Substitutions in a minibinder against a Herbaspirillum DUF2867 protein

The target was a DUF2867 domain-containing protein from Herbaspirillum.

Target sequence: MKTPSAHLVDTDAALLQALPGAGFADAFRITLSDEQARQSAAQLAEQMFRRAPSWVTLLVSIRNRAVAVFGLRAADMQVGDDRHSGVAGFPIIAQSDDMVQLGFDDKHLDFRVWVRRDAATPTSPAQLTLTTAVRTKQLLGRAYLGVIMPFHRCIVPAMLNRLRS

Starting binder sequence: DEFDRNLERAEELMERALEAIARGGYTREAYEREYEELRSNPFFRKYIDPSEFERSKELFLSAR

The two are predicted to dock like this:
Amino acid sequence: MKTPSAHLVDTDAALLQALPGAGFADAFRITLSDEQARQSAAQLAEQMFRRAPSWVTLLVSIRNRAVAVFGLRAADMQVGDDRHSGVAGFPIIAQSDDMVQLGFDDKHLDFRVWVRRDAATPTSPAQLTLTTAVRTKQLLGRAYLGVIMPFHRCIVPAMLNRLRS
Amino acid sequence: DEFDRNLERAEELMERALEAIARGGYTREAYEREYEELRSNPFFRKYIDPSEFERSKELFLSAR
């Protein structure tokens, strides 16, 4: 039988110290099976994401589009990179067996994602929590956040639910 | 399969919106239309919180 669906939980204030002044933060949680609880946070994150979330890939490609335009004006450069977003990994800031911190800084916004595995306790099952925090730096970053937020609220729980056995 | 298709559709809508914002052509009407597509999708319907629409709209409009 499947575990309960992903659900919204309060954010861990200690994590948010890594991004002071973040205007957006949320967290979603699922219960892990015993088998999943033996996997590292990085392994669980890889299963959940399969690849970087598309909005991260899009922000990177917008930045890379400016580089490609400059490269086109340099006569001796080749641009064959509708696929430059094929840079595979989610940028990893830090990891341990029980937590992965992902994210990047951009001129429009900074963001962080934490994937944390908590072992079972006598009063709660093993669990996986995905926490997101975003700090906007420019007006365009605020527009991006305004668009991303409702999609994020649909996409993240869907990705966590992918782990439900 | 149905899970993957729905996730891909939501990502496609988001990518289109972000590209349009970057180009300066994303309208309030397009924003509302795309959110309605998410809200009407039975797969995602349980995750959409009406207060988040209002917060998102405020963030988007304040950047214009």
């Amino acid at each position: 039988m499947k575990t309960p669906s992903a659900h919204l939980v309060d954010t861990d204030a200690a994590l948010l110290q890594a991004l002071p002044g973040a205007g957006f933060a949320d967290a979603f949680r699922i219960t892990l099976s015993d088998e999943q609880a033996r996997q590292s946070a990085a392994q669980l994150a890889e299963q959940m994401f399969r690849r970087a979330p598309s909005w991260v890939t899009l922000l990177v490609s917008i930045r890379n589009r400016a580089v490609a335009v400059f490269g086109l004006r340099a006569a001796d450069m080749q641009v064959g990179d509708d696929r430059h977003s094929g840079v595979a990994g989610f940028p990893i800031i830090a990891q341990s067996d029980d937590m992965v911190q992902l994210g990047f800084d951009d001129k429009h916004l900074d963001f962080r994602v934490w994937v944390r595995r908590d072992a079972a306790t006598p009063t709660s099952p093993a669990q996986l929590t995905l926490t997101t925090a975003v700090r906007t730096k420019q007006l365009l970053g605020r527009a991006y956040l305004g668009v991303i937020m409702p999609f994020h609220r649909c996409i993240v729980p869907a990705m966590l639910n992918r782990l439900r056995s | 399969d149905e899970f993957d298709r729905n996730l891909e559709r939501a990502e496609e809508l988001m990518e289109r919106a972000l590209e349009a914002i970057a180009r300066g052509g994303y309208t309030r009407e397009a924003y509302e239309r795309e959110y309605e597509e998410l809200r009407s999708n039975p797969f995602f319907r349980k995750y959409i919180d009406p207060s988040e629409f209002e917060r998102s709209k405020e963030l988007f409009l304040s950047a214009r």

All structures and binding effects here were predicted by a model, and experiments might show otherwise.

The first mutant of the binder was Phe3→Asp/Leu7→Ile. Phe3 had rested against target Ala158 and Arg162, and Leu7 against target Ile155. The pair was expected to enhance affinity and became the template, the design on which further substitutions were made. Asp3 had no stable partner, but Ile7 reached target Ala158 and Met159, perhaps fitting that nonpolar patch better.

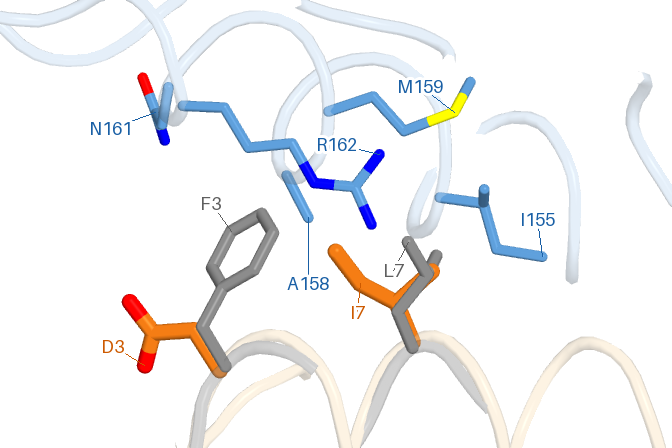
Phe3→Asp/Leu7→Ile is shown near target Ile155, Ala158, Met159 and Arg162, with old side chains gray, new ones orange and target residues blue. Throughout, dashed lines are the polar contacts of just the one model drawn; the text counts only contacts that most of the models share.

In Ala10→Tyr/Ile21→Val/Leu59→Val/Ala63→Leu, Ala10 had touched target Ile155, and the others the target helix between Leu139 and Val147. This mutant scored far below the template. It could not be placed reliably, so crowding by the larger Tyr10 or Leu63 was only a guess.

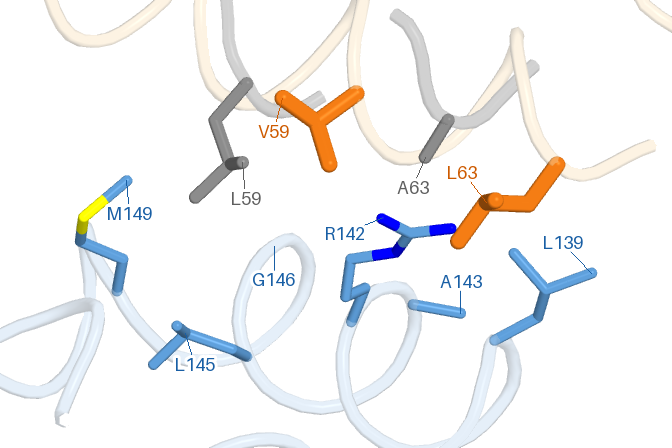
Leu59→Val/Ala63→Leu is shown with target Leu139, Arg142 and Leu145.

Leu13→Tyr/Ala22→Ser altered residues lying against target Phe151 and Ile62, respectively. It underperformed in silico. Tyr13 still met Phe151, while Ser22 only grazed target Tyr144. Added hydroxyl groups may have suited these greasy surfaces poorly.

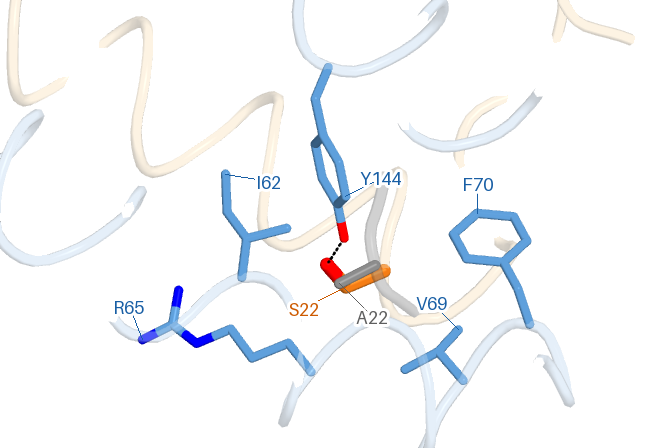
Ala22→Ser is shown with target Ile62, Arg65 and Tyr144.

Next came Met14→Trp/Leu18→Trp/Leu38→Met/Tyr47→Leu. Met14 and Leu18 had shared target Trp55 and Ile148, Leu38 had covered target Pro150 and Phe151, and Tyr47 had hydrogen-bonded to target Asn161. The set was predicted to be strongly deleterious. No dependable binding arrangement emerged, possibly because two tryptophans overfilled the interface.

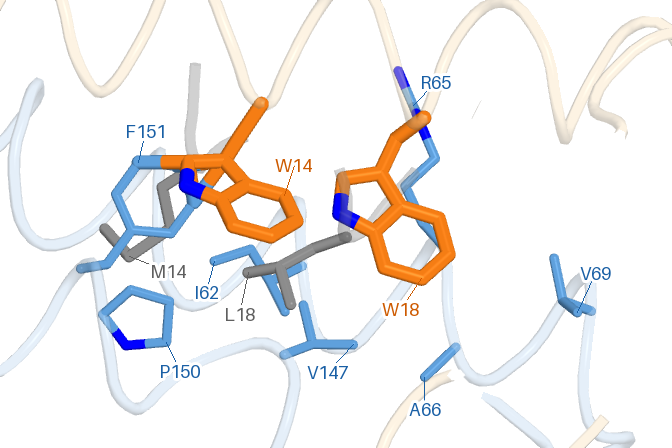
Met14→Trp/Leu18→Trp is shown with target Ile62, Val147 and Phe151.

In Glu15→Gln/Ile21→Val/Ile48→Leu/Glu52→Gln, Glu15 had brushed target Ser54 and Leu58, and Ile21 had touched target Ala143, Tyr144 and Val147. Ile48 had met target Cys154, and Glu52 had formed a salt bridge with target Arg153. The mutant outperformed the template in silico and replaced it. Gln15 stayed peripheral, Val21 kept only Tyr144, Leu48 added target Pro150, and Gln52 hydrogen-bonded to Arg153. Broader packing by Leu48 may have helped, although no substitution was tested alone.

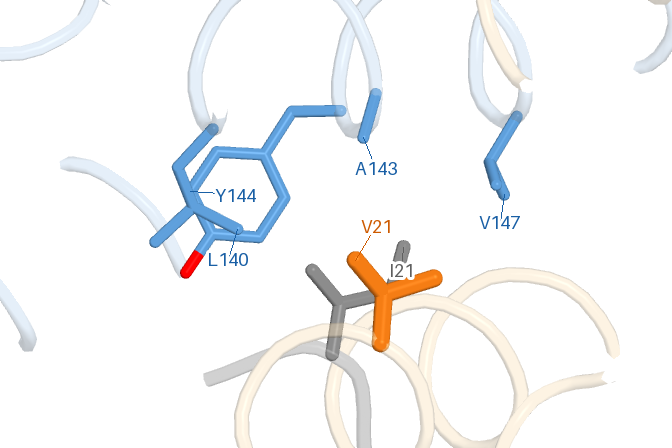
Ile21→Val is shown with target Ala143, Tyr144 and Val147.

Glu11→Lys/Leu13→Trp/Phe44→Met/Ser56→Thr followed. Glu11 had paired with target Arg51, Leu13 and Phe44 had touched target Phe151 and Cys154, respectively, and Ser56 had met target Gly146 and Met149. Affinity was expected to fall sharply. The binder's placement was uncertain, but a lysine facing Arg51 could have turned attraction into repulsion.

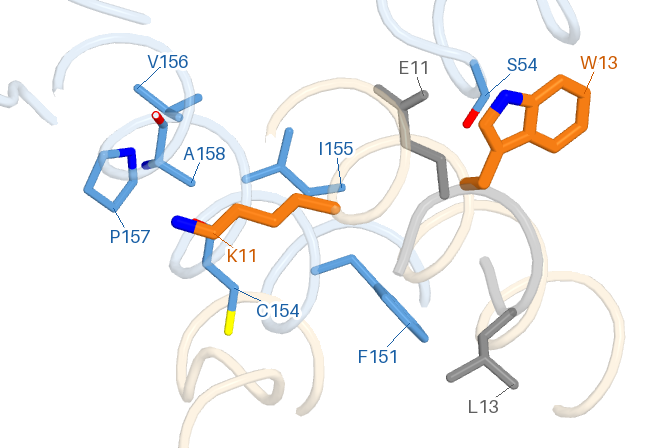
Glu11→Lys/Leu13→Trp is overlaid on the template's pose near target Ser54, Phe151 and Ile155.

With Ile7→Ala/Ser62→Ala, two side chains shrank: Ile7 had leaned on target Ala158, and Ser62 had skimmed target Leu139 and Arg142. The mutant scored far below the template. Both alanines kept those partners, so the cause was unclear, though Ala7 presumably buried less nonpolar surface.

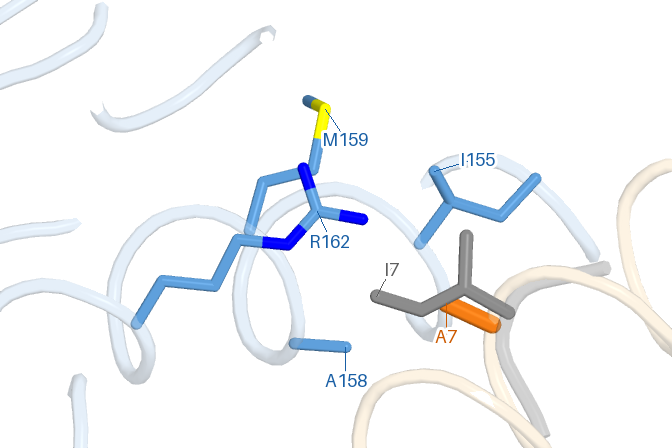
Ile7→Ala is shown with target Ile155, Ala158 and Met159.

Ile7→Lys/Leu13→Ile changed the residues facing target Ala158 and Phe151. It underperformed badly in silico and gave no trustworthy complex. A charge on a nonpolar patch, or branching close to the backbone at position 13, could have been responsible.

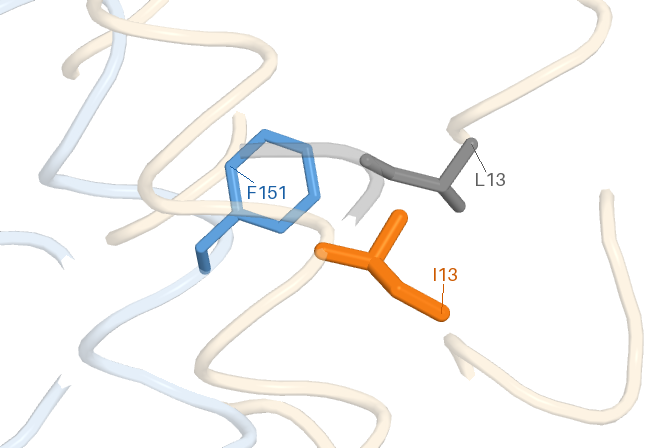
Leu13→Ile is overlaid on the template's pose beside target Phe151.

In Asp4→Glu/Val21→Ile/Tyr31→Phe/Gln52→Ala, Asp4 had formed salt bridges with target Arg50 and Arg162, and Val21 had touched target Tyr144. Tyr31 had hydrogen-bonded to the target's Gly146 backbone, and Gln52 to its Arg153. The prediction was strongly deleterious. Glu4 kept both bridges and Ile21 added target Val147, but both hydrogen bonds vanished. Releasing Arg153 or lengthening the acid at position 4 may have contributed.

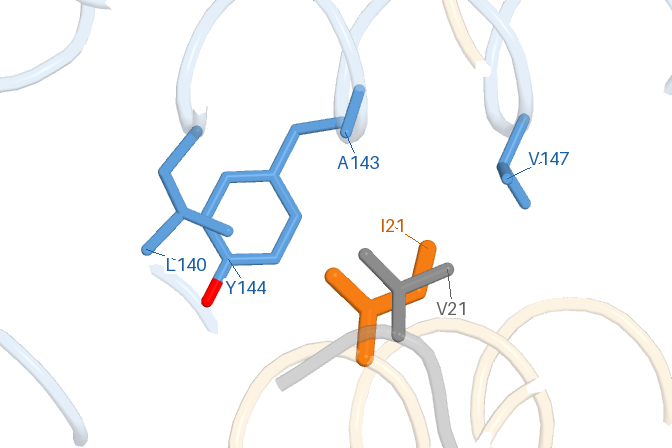
Val21→Ile is shown with target Ala143, Tyr144 and Val147.

Ile7→Leu/Leu13→Ile/Met14→Gln/Gln52→Glu came next. On the target, Ile7 had touched Ala158, Leu13 and Met14 had shared Phe151, and Gln52 had engaged Arg153. This combination was expected to reduce affinity greatly. Glu52 regained its salt bridge and Gln14 held Phe151, but Ile13 lost steady contact and Leu7 moved to target Trp55. Binder Asp4 and Glu11 also lost contacts, suggesting a poorly seated first helix.

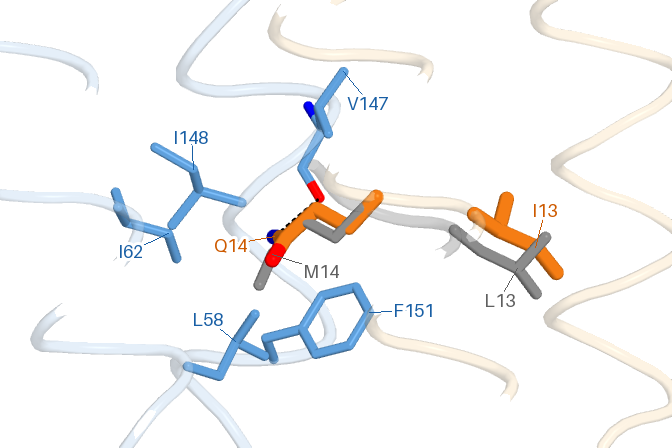
Leu13→Ile/Met14→Gln is shown near target Ile148 and Phe151, with the template overlaid on the mutant's pose.

Asp4→Asn/Ala17→Trp neutralized the partner of target Arg50 and Arg162 and enlarged a residue that had just reached target Val147. It scored below the template. Trp17 covered target Val147 and Phe151, whereas Asn4 made only a hydrogen bond to Arg162. The lost salt bridges may have outweighed the added packing.

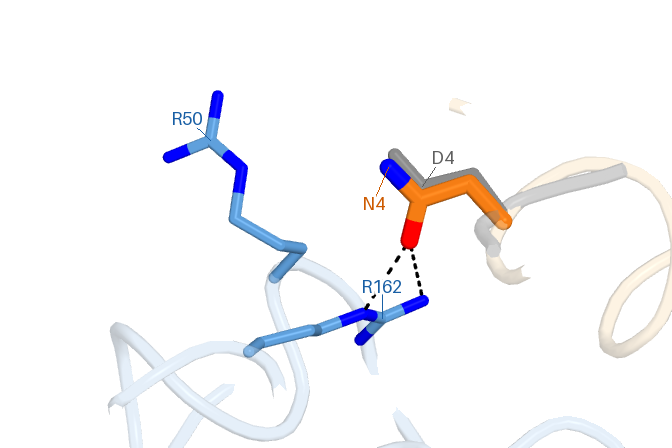
Asp4→Asn is shown with target Arg50 and Arg162.

Two aromatic residues grew in Phe44→Tyr/Phe60→Trp. Phe44 had sat against target Cys154, and Phe60 against target Ala143 and Gly146. In silico, the mutant underperformed by a wide margin. Tyr44 kept Cys154, but Trp60 retained only Ala143, and binder Ser56 also left Gly146. Extra bulk may have prevented a close approach to this flat stretch of target helix.

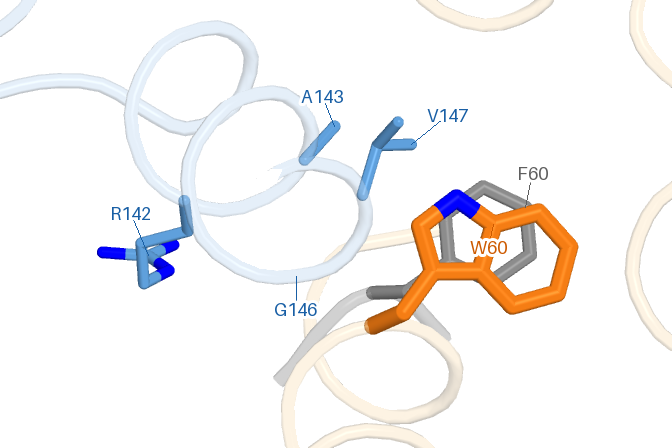
Phe60→Trp is shown with target Ala143, Gly146 and Val147.

Asp4→Tyr/Ala63→Leu replaced the acid bridging target Arg50 and Arg162 and an alanine touching target Leu139 and Ala143. A large reduction in affinity was expected. Tyr4 lay against target Arg51 and Arg162, and Leu63 added target Arg142, but this packing probably could not replace the charge pairing.

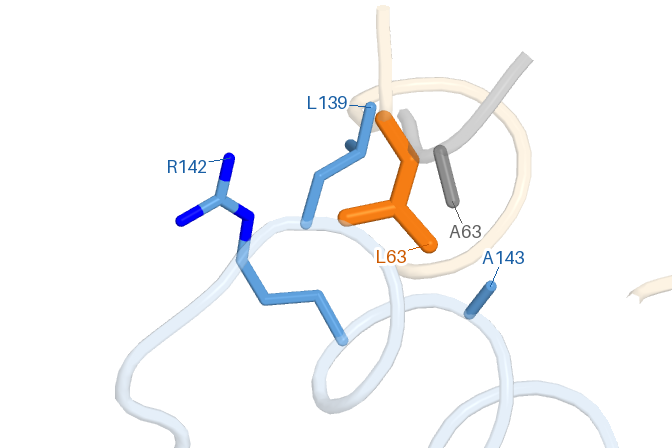
Ala63→Leu is shown with target Leu139, Arg142 and Ala143.

In Glu8→Asp/Tyr26→Gln, Glu8 had made glancing contact with target Arg51, and the loop residue Tyr26 had covered target Val147. The pair was predicted to be deleterious. Asp8 gained a salt bridge to Arg51, while Gln26 found no lasting partner. An exposed ion pair may have been worth less than aromatic cover for Val147.

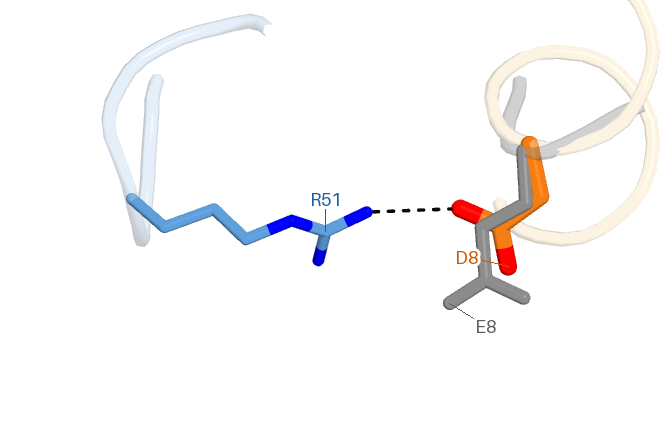
Glu8→Asp is shown with target Arg51.

Met14→Phe/Leu38→Gly/Phe44→Leu altered central contacts: Met14 with target Trp55, Ile148 and Phe151, Leu38 with target Pro150, Phe151 and Cys154, and Phe44 with that same cysteine. It scored far below the template, and its position on the target was unresolved. Gly38 plausibly left a cavity and destabilized the binder's second helix.

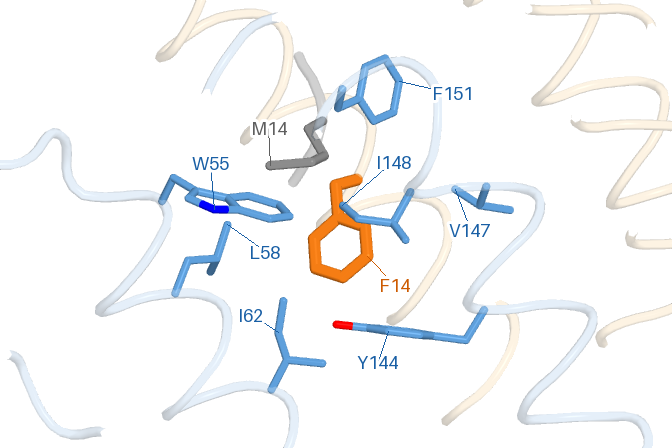
Met14→Phe is shown with target Trp55, Ile148 and Phe151.

In Glu11→Thr/Leu13→Val/Val21→Ile/Leu38→Met, Glu11 had engaged target Arg51, Ser54 and Ile155, both leucines had touched target Phe151, and Val21 had met target Tyr144. The mutant was predicted to be highly deleterious. The binder shifted, leaving Thr11 on target Leu58, Ile21 on target Ala143, Met38 on target Pro150 alone, and Val13 without a steady partner. Losing Glu11's polar anchoring and the leucines' hold on Phe151 was a plausible cause.

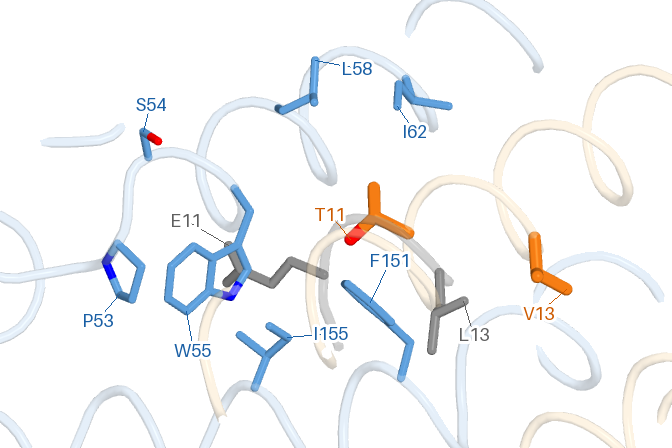
Glu11→Thr/Leu13→Val is shown with target Ser54, Leu58 and Phe151.

Glu11→Asn/Ala22→Gly/Ser62→Ile again changed the partner of target Arg51 and Ser54, along with residues lightly touching target Tyr144 (Ala22) and target Leu139 and Arg142 (Ser62). It underperformed heavily in silico. Asn11 lacked the salt bridge and hydrogen bond, Gly22 still grazed Tyr144, and Ile62 made no stable contact. The missing polar bonds likely mattered, and glycine may have loosened the first helix.

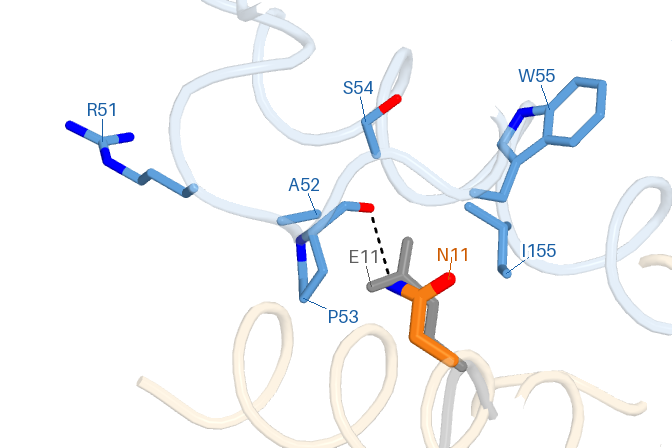
Glu11→Asn is shown with target Arg51, Ser54 and Ile155.

In Glu12→Arg/Met14→Gln/Tyr31→Ala, Glu12 had lacked a regular target partner, Met14 had touched target Trp55, Ile148 and Phe151, and Tyr31 had hydrogen-bonded to target Gly146 while covering target Val147. The mutant scored above the template and took its place. Gln14 retained Ile148 and Phe151, while neither Arg12 nor Ala31 engaged the target steadily. Binder Asp3, Ala17 and Val21 gained target Asn161, Phe151 and Val147, respectively, so the helices may have settled differently, though the contacts did not clearly explain the gain. Tyr31's hydrogen bond appeared dispensable, and Gln14 alone was unlikely to explain the poor prediction for the earlier mutant carrying it.

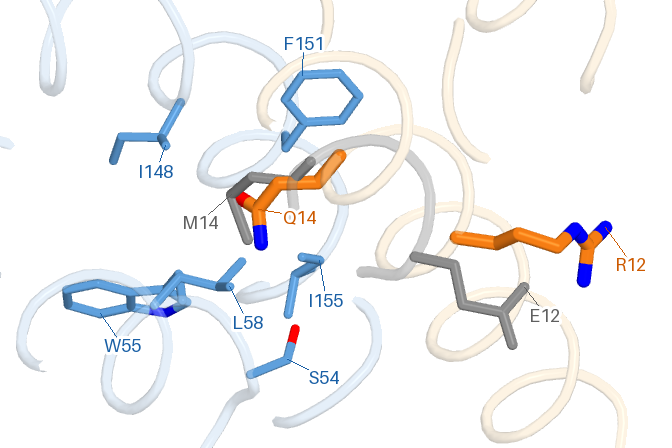
Glu12→Arg/Met14→Gln is shown with target Trp55, Ile148 and Phe151.

Ser51→Glu/Lys57→Ile changed two residues of the binder's fourth helix, neither in steady contact with the target. The pair was predicted to be beneficial and was kept. Glu51 remained free and Ile57 merely brushed target Gly146, while binder Tyr47 gained contact with target Arg153. Any benefit was probably indirect.

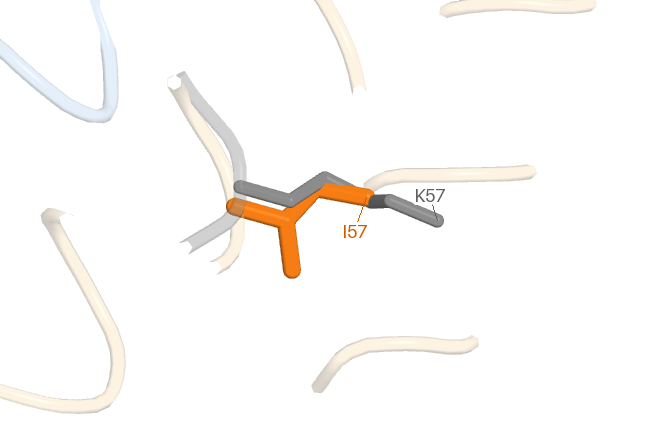
Lys57→Ile is shown with no target residue near enough to draw.

That mutant was the best design overall and scored far above the starting binder in silico. It carried Phe3→Asp/Leu7→Ile, Glu15→Gln/Ile21→Val/Ile48→Leu/Glu52→Gln, Glu12→Arg/Met14→Gln/Tyr31→Ala and Ser51→Glu/Lys57→Ile.

Final binder sequence: DEDDRNIERAERLQQRALEAVARGGYTREAAEREYEELRSNPFFRKYLDPEQFERSIELFLSAR

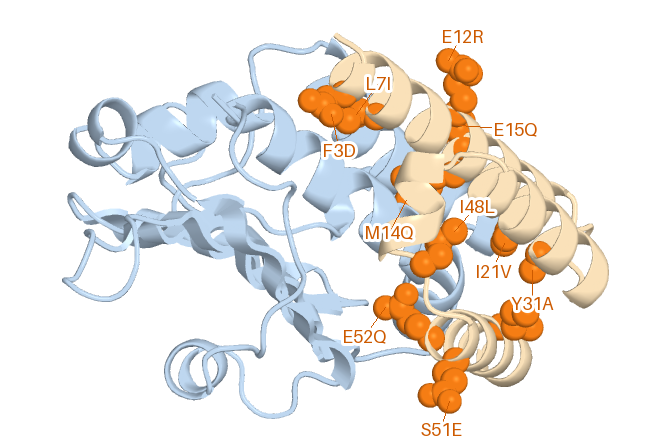
The final complex is shown with the target pale blue, the binder pale orange and side chains differing from the start as orange spheres.

Overall, the predictions favored a closely fitted nonpolar surface along the target's helical stretch from Leu139 to Arg162. At its center, binder Leu13 and Leu38 met target Phe151, and binder Leu38, Phe44 and Leu48 surrounded target Cys154. On one side, binder Ile7 covered target Ala158 and Met159, with the small binder Ala10 against target Ile155. On the other, binder Leu18, Tyr26 and Phe60 enclosed target Val147, while binder Leu59 and Ala63 lay along target Arg142.

Among the binder's polar residues, the predictions favored Asp4 for target Arg50 and Arg162, Glu11 for target Ser54, and Tyr47 for the target's Ala6 and Arg153. They accommodated glutamine at binder positions 14, 15 and 52, and alanine at 31. They disfavored mutants that replaced Asp4, Ile7, Glu11 or Leu13, put glycine in a helix, or introduced larger aromatic rings at positions 10, 14, 17, 18, 44 or 60. Because every mutant combined substitutions, each of these single-position preferences remained an inference.